# Replacing nanobody residues against a plasmid stabilization protein

The target is a plasmid stabilization system protein, or possibly one domain of it. The site considered here combines a strand near its N-terminus with neighbouring helices and loops.

Target sequence: MSRTILLEKHALKFLEKLDKDTACRIVEKLERLENDSIPPDARKLISLKQSSYRIRVGDYRILYRIEKDSIVVFSINKRSVVYKR

The binder is a nanobody, which at the outset has no reliably modelled position on the target.

Starting nanobody: QVQLVESGGGLVQAGGSLRLSCAASGYTSDILWVGWFRQAPGKEREGVAAMSRRSNLLLYADSVKGRFTISRDKGKNTVYLQMDSLKPEDTATYYCAALTGVLFRRYVSHWGQGTQVTVSS

Backbone model:
Amino acid sequence: MSRTILLEKHALKFLEKLDKDTACRIVEKLERLENDSIPPDARKLISLKQSSYRIRVGDYRILYRIEKDSIVVFSINKRSVVYKR
Amino acid sequence: QVQLVESGGGLVQAGGSLRLSCAASGYTSDILWVGWFRQAPGKEREGVAAMSRRSNLLLYADSVKGRFTISRDKGKNTVYLQMDSLKPEDTATYYCAALTGVLFRRYVSHWGQGTQVTVSS
């Protein structure tokens, strides 16, 4: 069934800094997770919780986890910072 | 033309509940979100909660997460804000808003007239 998609504080604050068009493109990608929580471009994050994934929008990386009734976006970052973790 | 009419405000004791309604019509295609803002005396108007028009994506301010729930009716013409466990700090004028982006004031294209919520201690 569809899950509620929630943004944690860091992800929401990151979106606040972006221009309107970029923020909208990221939100559109997030909205698709409602119907497909692990889309083909999702990459599982082994070093984190079991149900954590990464997807991309342009230069931006979006990290989320799947919980019982929700998808929780906990990070949005730009460039290679995400890879160097 | 976008029209937003709020109702459901009032006076309630701390710990109590209220449900706000926003009857909305005339959305243009660039309106992506509908939600609630509030303004306490002497403060800037701040985002409270918003709901995507096309999905179950919800946004909440940290201060209301877990206490407030945004929802809409089946026809998507009425948006609700269920406010539980109210605190005196929640006292404000609450505005329904139509947004062309995420839950930030700069993306609001249309405002309702506002409804007063007062939480007494």
């Amino acid at each position: 069934m569809s899950r509620t998609i929630l943004l944690e504080k860091h992800a929401l604050k990151f979106l606040e800094k972006l221009d309107k068009d970029t923020a909208c493109r990221i939100v559109e990608k997030l909205e698709r997770l409602e119907n497909d929580s692990i889309p083909p471009d999702a990459r599982k994050l082994i070093s984190l919780k079991q149900s954590s994934y990464r997807i991309r929008v342009g230069d931006y990386r979006i990290l989320y986890r799947i919980e019982k009734d929700s998808i929780v976006v906990f990070s949005i970052n730009k460039r290679s910072v995400v890879y160097k973790r | 033309q976008v029209q937003l009419v709020e109702s459901g405000g009032g006076l309630v004791q701390a710990g109590g509940s209220l449900r706000l309604s926003c009857a909305a019509s005339g959305y243009t295609s660039d309106i992506l979100w509908v939600g609630w803002f509030r303004q306490a005396p002497g403060k800037e108007r701040e985002g409270v909660a918003a709901m995507s028009r096309r999905s179950n994506l919800l946004l909440y301010a940290d201060s209301v997460k877990g206490r407030f729930t945004i929802s809409r009716d089946k026809g998507k013409n009425t948006v609700y804000l269920q406010m539980d466990s109210l605190k005196p700090e929640d006292t404000a004028t609450y505005y329904c808003a139509a947004l062309t982006g995420v839950l930030f004031r700069r993306y609001v294209s249309h405002w309702g007239q506002g409804t007063q919520v007062t939480v007494s201690s």

All structures and changes in binding come from computation, not experiment. Numbering runs sequentially along each chain rather than following an antibody scheme. Replacements are always in the nanobody, and each variant is made from, and compared with, the best design so far.

## 1. Phe104Tyr

Problem: What does Phe104Tyr, which adds a hydroxyl to a CDR3 ring, do?

Solution: Predicted binding is essentially unchanged. Neither design docks convincingly, so there are no contacts to interpret. The starting design stays.

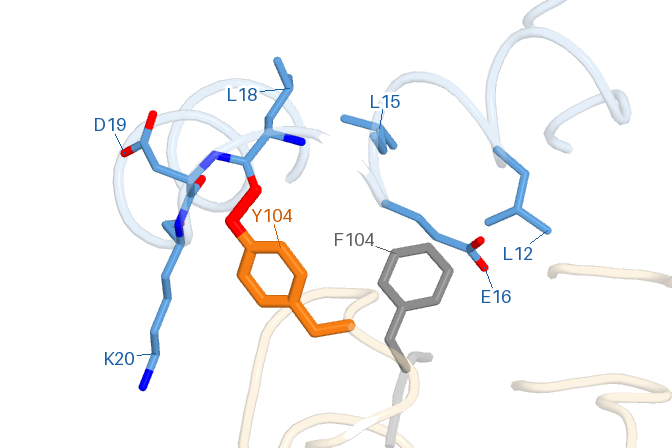
Phe104Tyr and target residues including Leu15, Glu16 and Lys20, with the old side chain gray, the new one orange and the target blue. These views use one predicted model apiece and draw its polar contacts as dashes; a bond that most other predictions lack is treated as absent in the text.

## 2. Ser55Leu

Problem: How does Ser55Leu in CDR2 fare?

Solution: It comes out behind in the prediction and is dropped. A small polar side chain becomes larger and hydrophobic, but with both placements uncertain, contacts cannot explain the loss.

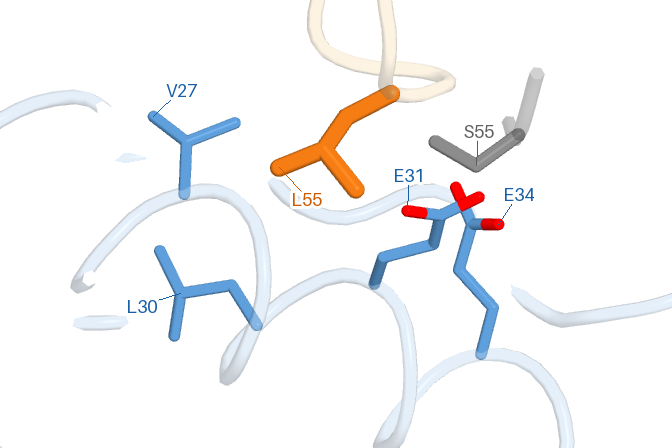
Ser55Leu with target Val27, Leu30, Glu31 and Glu34.

## 3. Leu103Asp

Problem: What follows when Leu103Asp puts a negative charge in CDR3?

Solution: The modelled interaction gets much stronger, and the nanobody now has a well-defined position. Asp103 lies against the target's Glu16. Like charges normally repel, so this contact does not explain the gain. The replacement is carried forward.

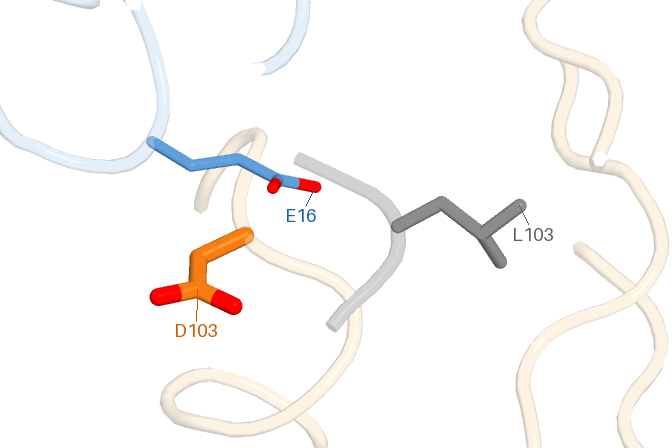
Leu103Asp with target Glu16, the two designs superimposed.

## 4. Thr100Ile

Problem: Does Thr100Ile in CDR3 help or hurt?

Solution: Predicted affinity is far lower. Thr100 hydrogen-bonds to the target's Lys20, whereas isoleucine only grazes it, and Asp103 is no longer close to target Glu16. The lysine probably needs a polar partner, so threonine stays.

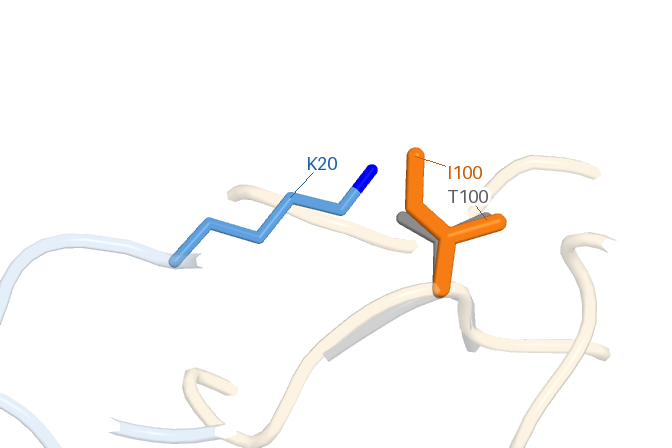
Thr100Ile with target Lys20.

## 5. Tyr107Asn

Problem: What is the effect of Tyr107Asn in CDR3?

Solution: Predicted binding is sharply reduced, and the variant is discarded. Tyr107 rests against the target's Lys20; with asparagine, the nanobody cannot be placed reliably. A broad ring may support the lysine's long side chain as a short amide cannot.

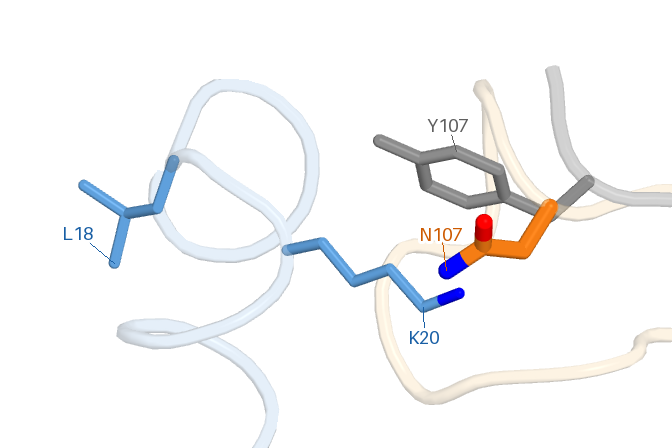
Tyr107Asn with target Leu18 and Lys20.

## 6. Phe104Gln

Problem: How does Phe104Gln in CDR3 compare?

Solution: It is predicted to be advantageous and is kept. Phenylalanine hardly reaches the target's Glu16, while glutamine hydrogen-bonds to that residue's backbone. The flexible amide seems to make up for losses elsewhere: nanobody Arg106 gives up its bond to the same backbone, Asp103 its snug contact with Glu16, and Leu57 its contact with target Leu7.

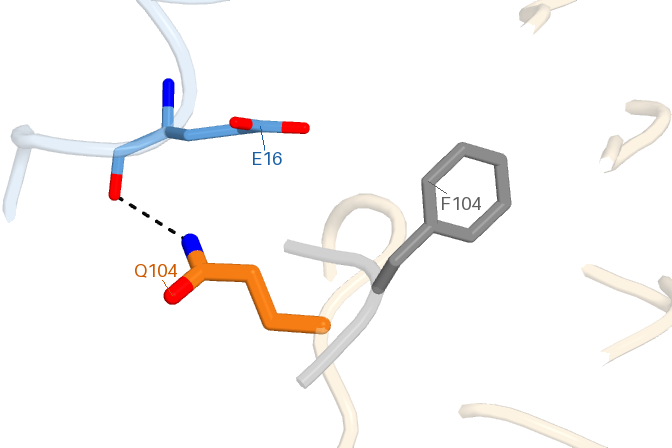
Phe104Gln with target Glu16.

## 7. Leu57Phe/Leu58Ile/Val102Ile

Problem: What happens with Leu57Phe/Leu58Ile/Val102Ile, spanning CDR2 and CDR3?

Solution: The variant falls far behind in the prediction and is dropped. Phe57 keeps leucine's contact with target Ile5 but trades Glu31 for Leu7, Val27 and Leu30, while nanobody Trp33 loses target Val27. Ile58 retains the backbone bond to target Ile5 and touches Thr4, but loses Leu6. Ile102, like valine, meets target Leu15. Altered hydrophobic fit may be the cause, though no single replacement can be blamed.

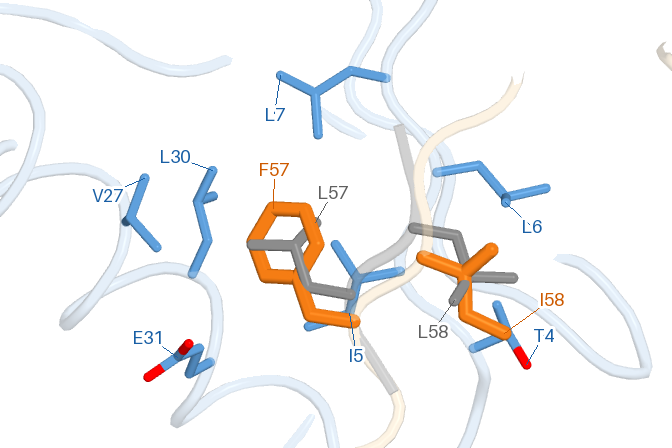
Leu57Phe/Leu58Ile with target Thr4 through Leu7, Val27, Leu30 and Glu31.

## 8. Leu32Lys/Trp33Phe/Arg105Pro

Problem: What happens with Leu32Lys/Trp33Phe/Arg105Pro, spanning CDR1 and CDR3?

Solution: Predicted binding is improved, and all three are carried forward. Leu32 only brushes target Cys24, and Lys32 makes no lasting contact. Phe33 sits against target Val27, as tryptophan does. Neither arginine nor proline at 105 steadily touches the target.

Elsewhere, nanobody Leu57 gains target Val27, Asp103 and Arg106 recover their contacts with target Glu16, and Leu59 loses target Leu7. The benefit may be indirect, and it cannot be assigned to one replacement.

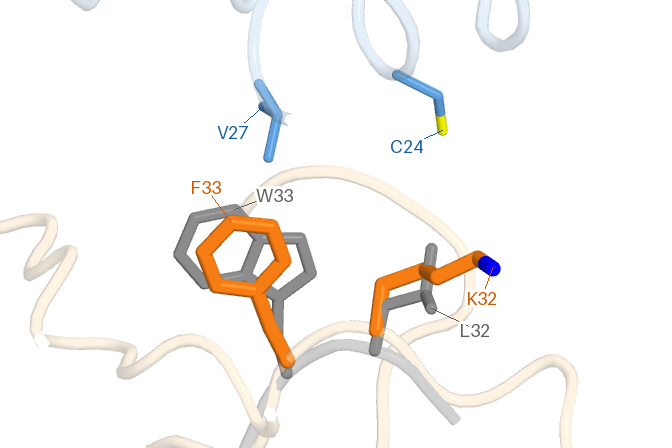
Leu32Lys/Trp33Phe with target Cys24 and Val27.

## 9. Ser52Asp

Problem: What does Ser52Asp in CDR2 do?

Solution: It is predicted to be tolerated, without a gain, so serine stays. Ser52 hydrogen-bonds to the target's Glu31; aspartate instead sets a like charge against it. Nanobody Ser55 and Leu57 also lose interactions with Glu31, while Leu59 regains target Leu7. These contacts leave the lack of a penalty unexplained.

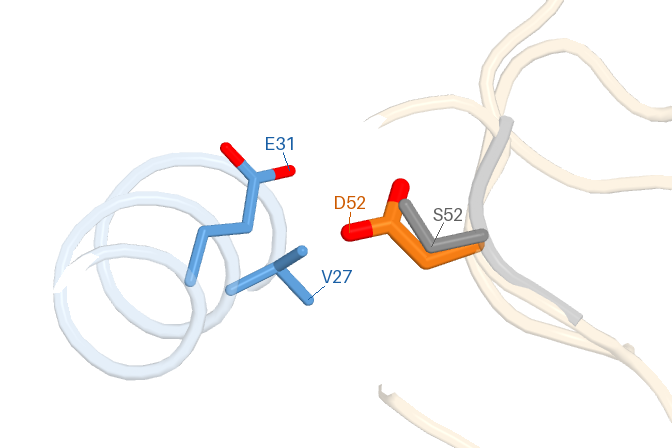
Ser52Asp with target Val27 and Glu31.

## 10. Leu57Tyr

Problem: How does Leu57Tyr in CDR2 fare?

Solution: The modelled interaction gets much weaker, and the variant is set aside. Leucine fits among the target's Ile5, Val27 and Glu31. With tyrosine the nanobody docks differently, and the ring meets target Leu15 and Val27. The space between strand and helix may suit leucine's shape better than a bulky ring.

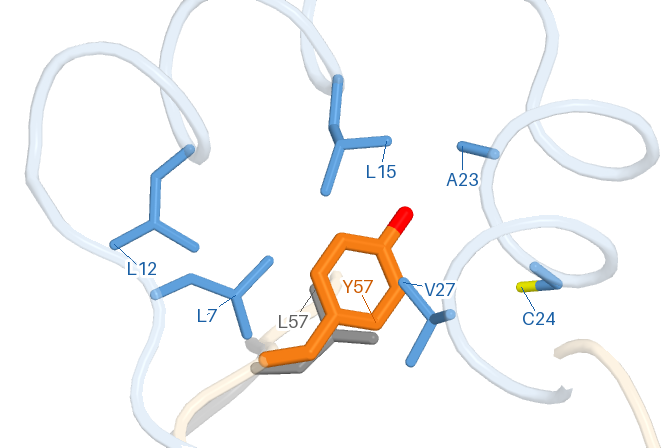
Leu57Tyr with target Leu7, Leu12, Leu15 and Val27, the two designs superimposed.

## 11. Ser55Ala

Problem: What follows when Ser55Ala removes a hydroxyl from CDR2?

Solution: Predicted affinity is about level, and serine is retained. Alanine forfeits the hydrogen bond to target Glu31 but still touches it and adds Glu34. Nanobody Ser52 nestles against Glu31 as Leu57 loses it. Given leucine's earlier setback at 55, small size may matter more than the hydroxyl.

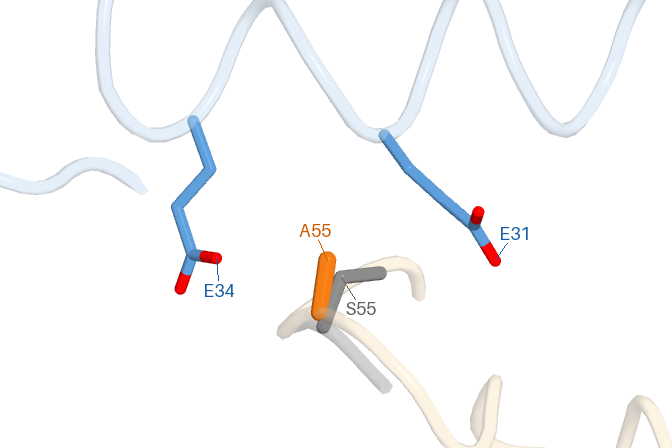
Ser55Ala with target Glu31 and Glu34.

## 12. Ser55His/Leu57Glu/Thr100Gln

Problem: What is the effect of Ser55His/Leu57Glu/Thr100Gln, in CDR2 and CDR3?

Solution: The combination is predicted to be very damaging and is discarded. No dependable docking remains to show Ser55's bond to target Glu31, Leu57's hydrophobic fit or Thr100's bond to target Lys20. Histidine may be too large, and glutamate ill-suited beside target Ile5, Val27 and Glu31, but the three effects cannot be separated.

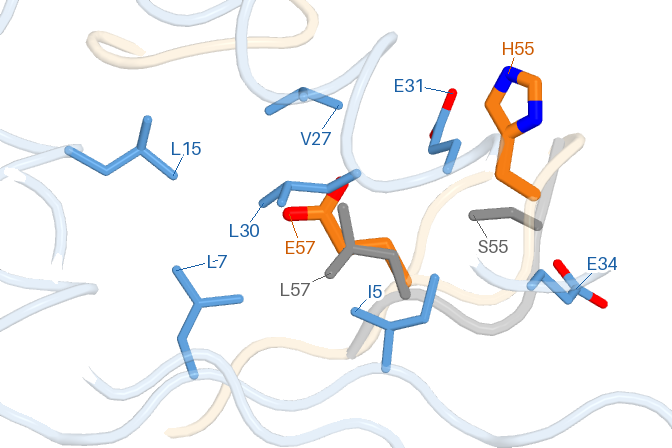
Ser55His/Leu57Glu with target Ile5, Val27, Glu31 and Glu34, the two designs superimposed.

## 13. Ser52Val

Problem: Does Ser52Val in CDR2 help or hurt?

Solution: Predicted binding is greatly reduced, so serine stays. The nanobody's placement becomes uncertain, and valine cannot supply serine's hydrogen bond to target Glu31. Since aspartate is tolerated without that bond, valine's branched, nonpolar side chain is the likelier trouble.

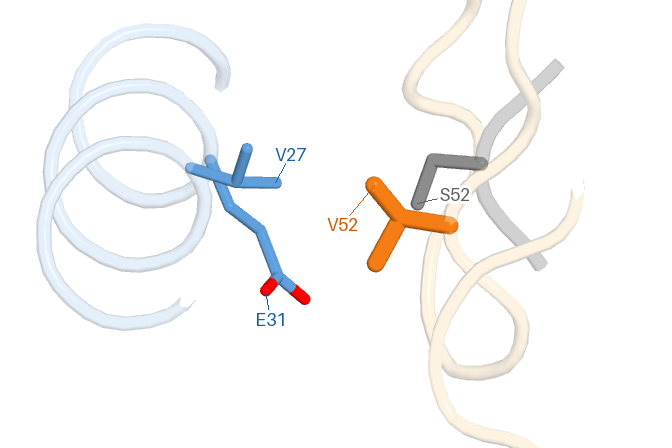
Ser52Val with target Val27 and Glu31.

## 14. Asp103Tyr

Problem: How does Asp103Tyr in CDR3 compare?

Solution: Predicted affinity is lower, and aspartate is retained. Tyrosine touches target Leu12 instead of Glu16, and nanobody Leu59 regains target Leu7. Removing the like-charge pair therefore brings no net gain. With leucine also behind here, a short polar residue may suit the loop better.

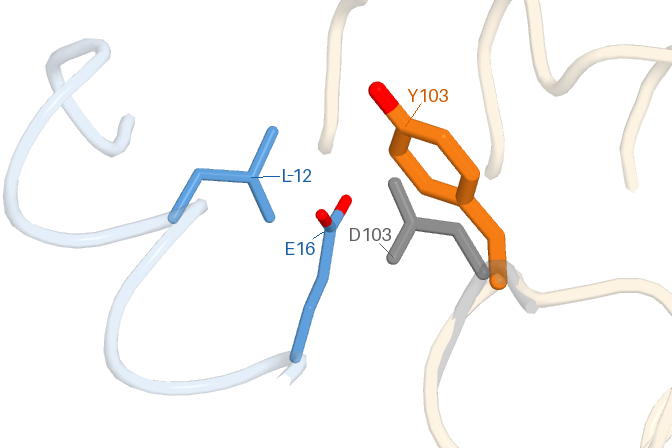
Asp103Tyr with target Leu12 and Glu16.

## 15. Leu58Pro

Problem: What does Leu58Pro in CDR2 do?

Solution: It comes out far behind in the prediction and is dropped. Leu58 lies against the target's Thr4 and Leu6 and bonds backbone to backbone with Ile5. Proline lacks a backbone NH and probably disrupts this strand pairing. The nanobody shifts to another arrangement, with Pro58 against target Leu12 and Glu16.

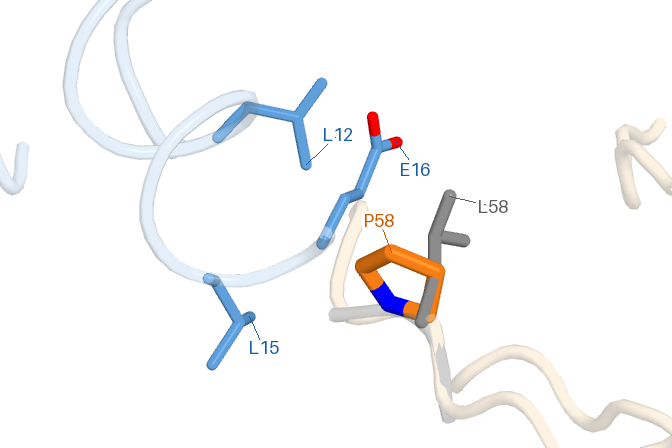
Leu58Pro with target Leu12, Leu15 and Glu16, the two designs superimposed.

## 16. Thr100Glu

Problem: What follows when Thr100Glu adds a charge to CDR3?

Solution: Predicted binding is roughly unchanged, so threonine stays. The hydrogen bond to target Lys20 becomes a salt bridge, and nanobody Tyr107 gains a bond to that lysine's backbone. Either polar partner appears adequate, perhaps because shedding water offsets the added attraction.

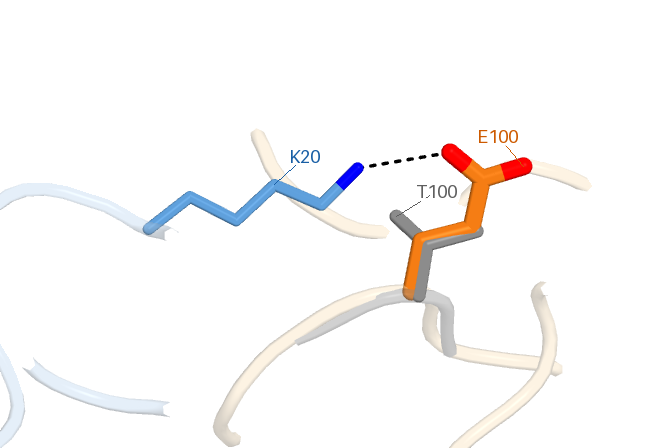
Thr100Glu with target Lys20.

## What this target wants from a binder

The best design overall is variant 8, carrying Leu32Lys/Trp33Phe/Leu103Asp/Phe104Gln/Arg105Pro. Its predicted binding is much improved over the start, with a confidently modelled interface.

Final nanobody: QVQLVESGGGLVQAGGSLRLSCAASGYTSDIKFVGWFRQAPGKEREGVAAMSRRSNLLLYADSVKGRFTISRDKGKNTVYLQMDSLKPEDTATYYCAALTGVDQPRYVSHWGQGTQVTVSS

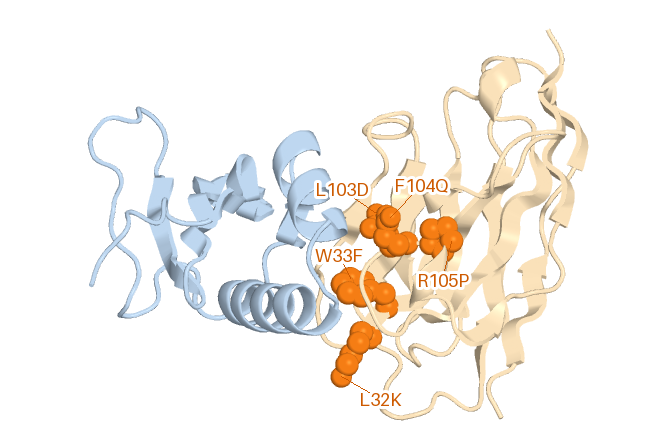
The final complex, target pale blue and nanobody pale orange, with side chains that differ from the start as orange spheres.

In CDR2, the predictions favor an intact backbone pairing of Asn56 and Leu58 with target Ile5, and leucine at both 57 and 58. Nanobody Leu57 and Phe33 cover target Val27, while Leu59 and Val102 meet target Leu12 and Leu15. Framework residues Tyr60, Asp62 and Lys65 extend the interface to target Leu6, Lys9 and Leu7. Beside target Glu31, the predictions favor a small polar residue at 52 and a small one at 55.

In CDR3, they favor threonine or glutamate at 100 and tyrosine at 107, facing target Lys20. Around target Glu16, they favor aspartate at 103, despite its charge, and a hydrogen-bonding glutamine at 104, supported by Arg106.

The predictions argue against valine at 52, leucine at 55, tyrosine at 57, proline at 58, isoleucine at 100, leucine or tyrosine at 103, and asparagine at 107.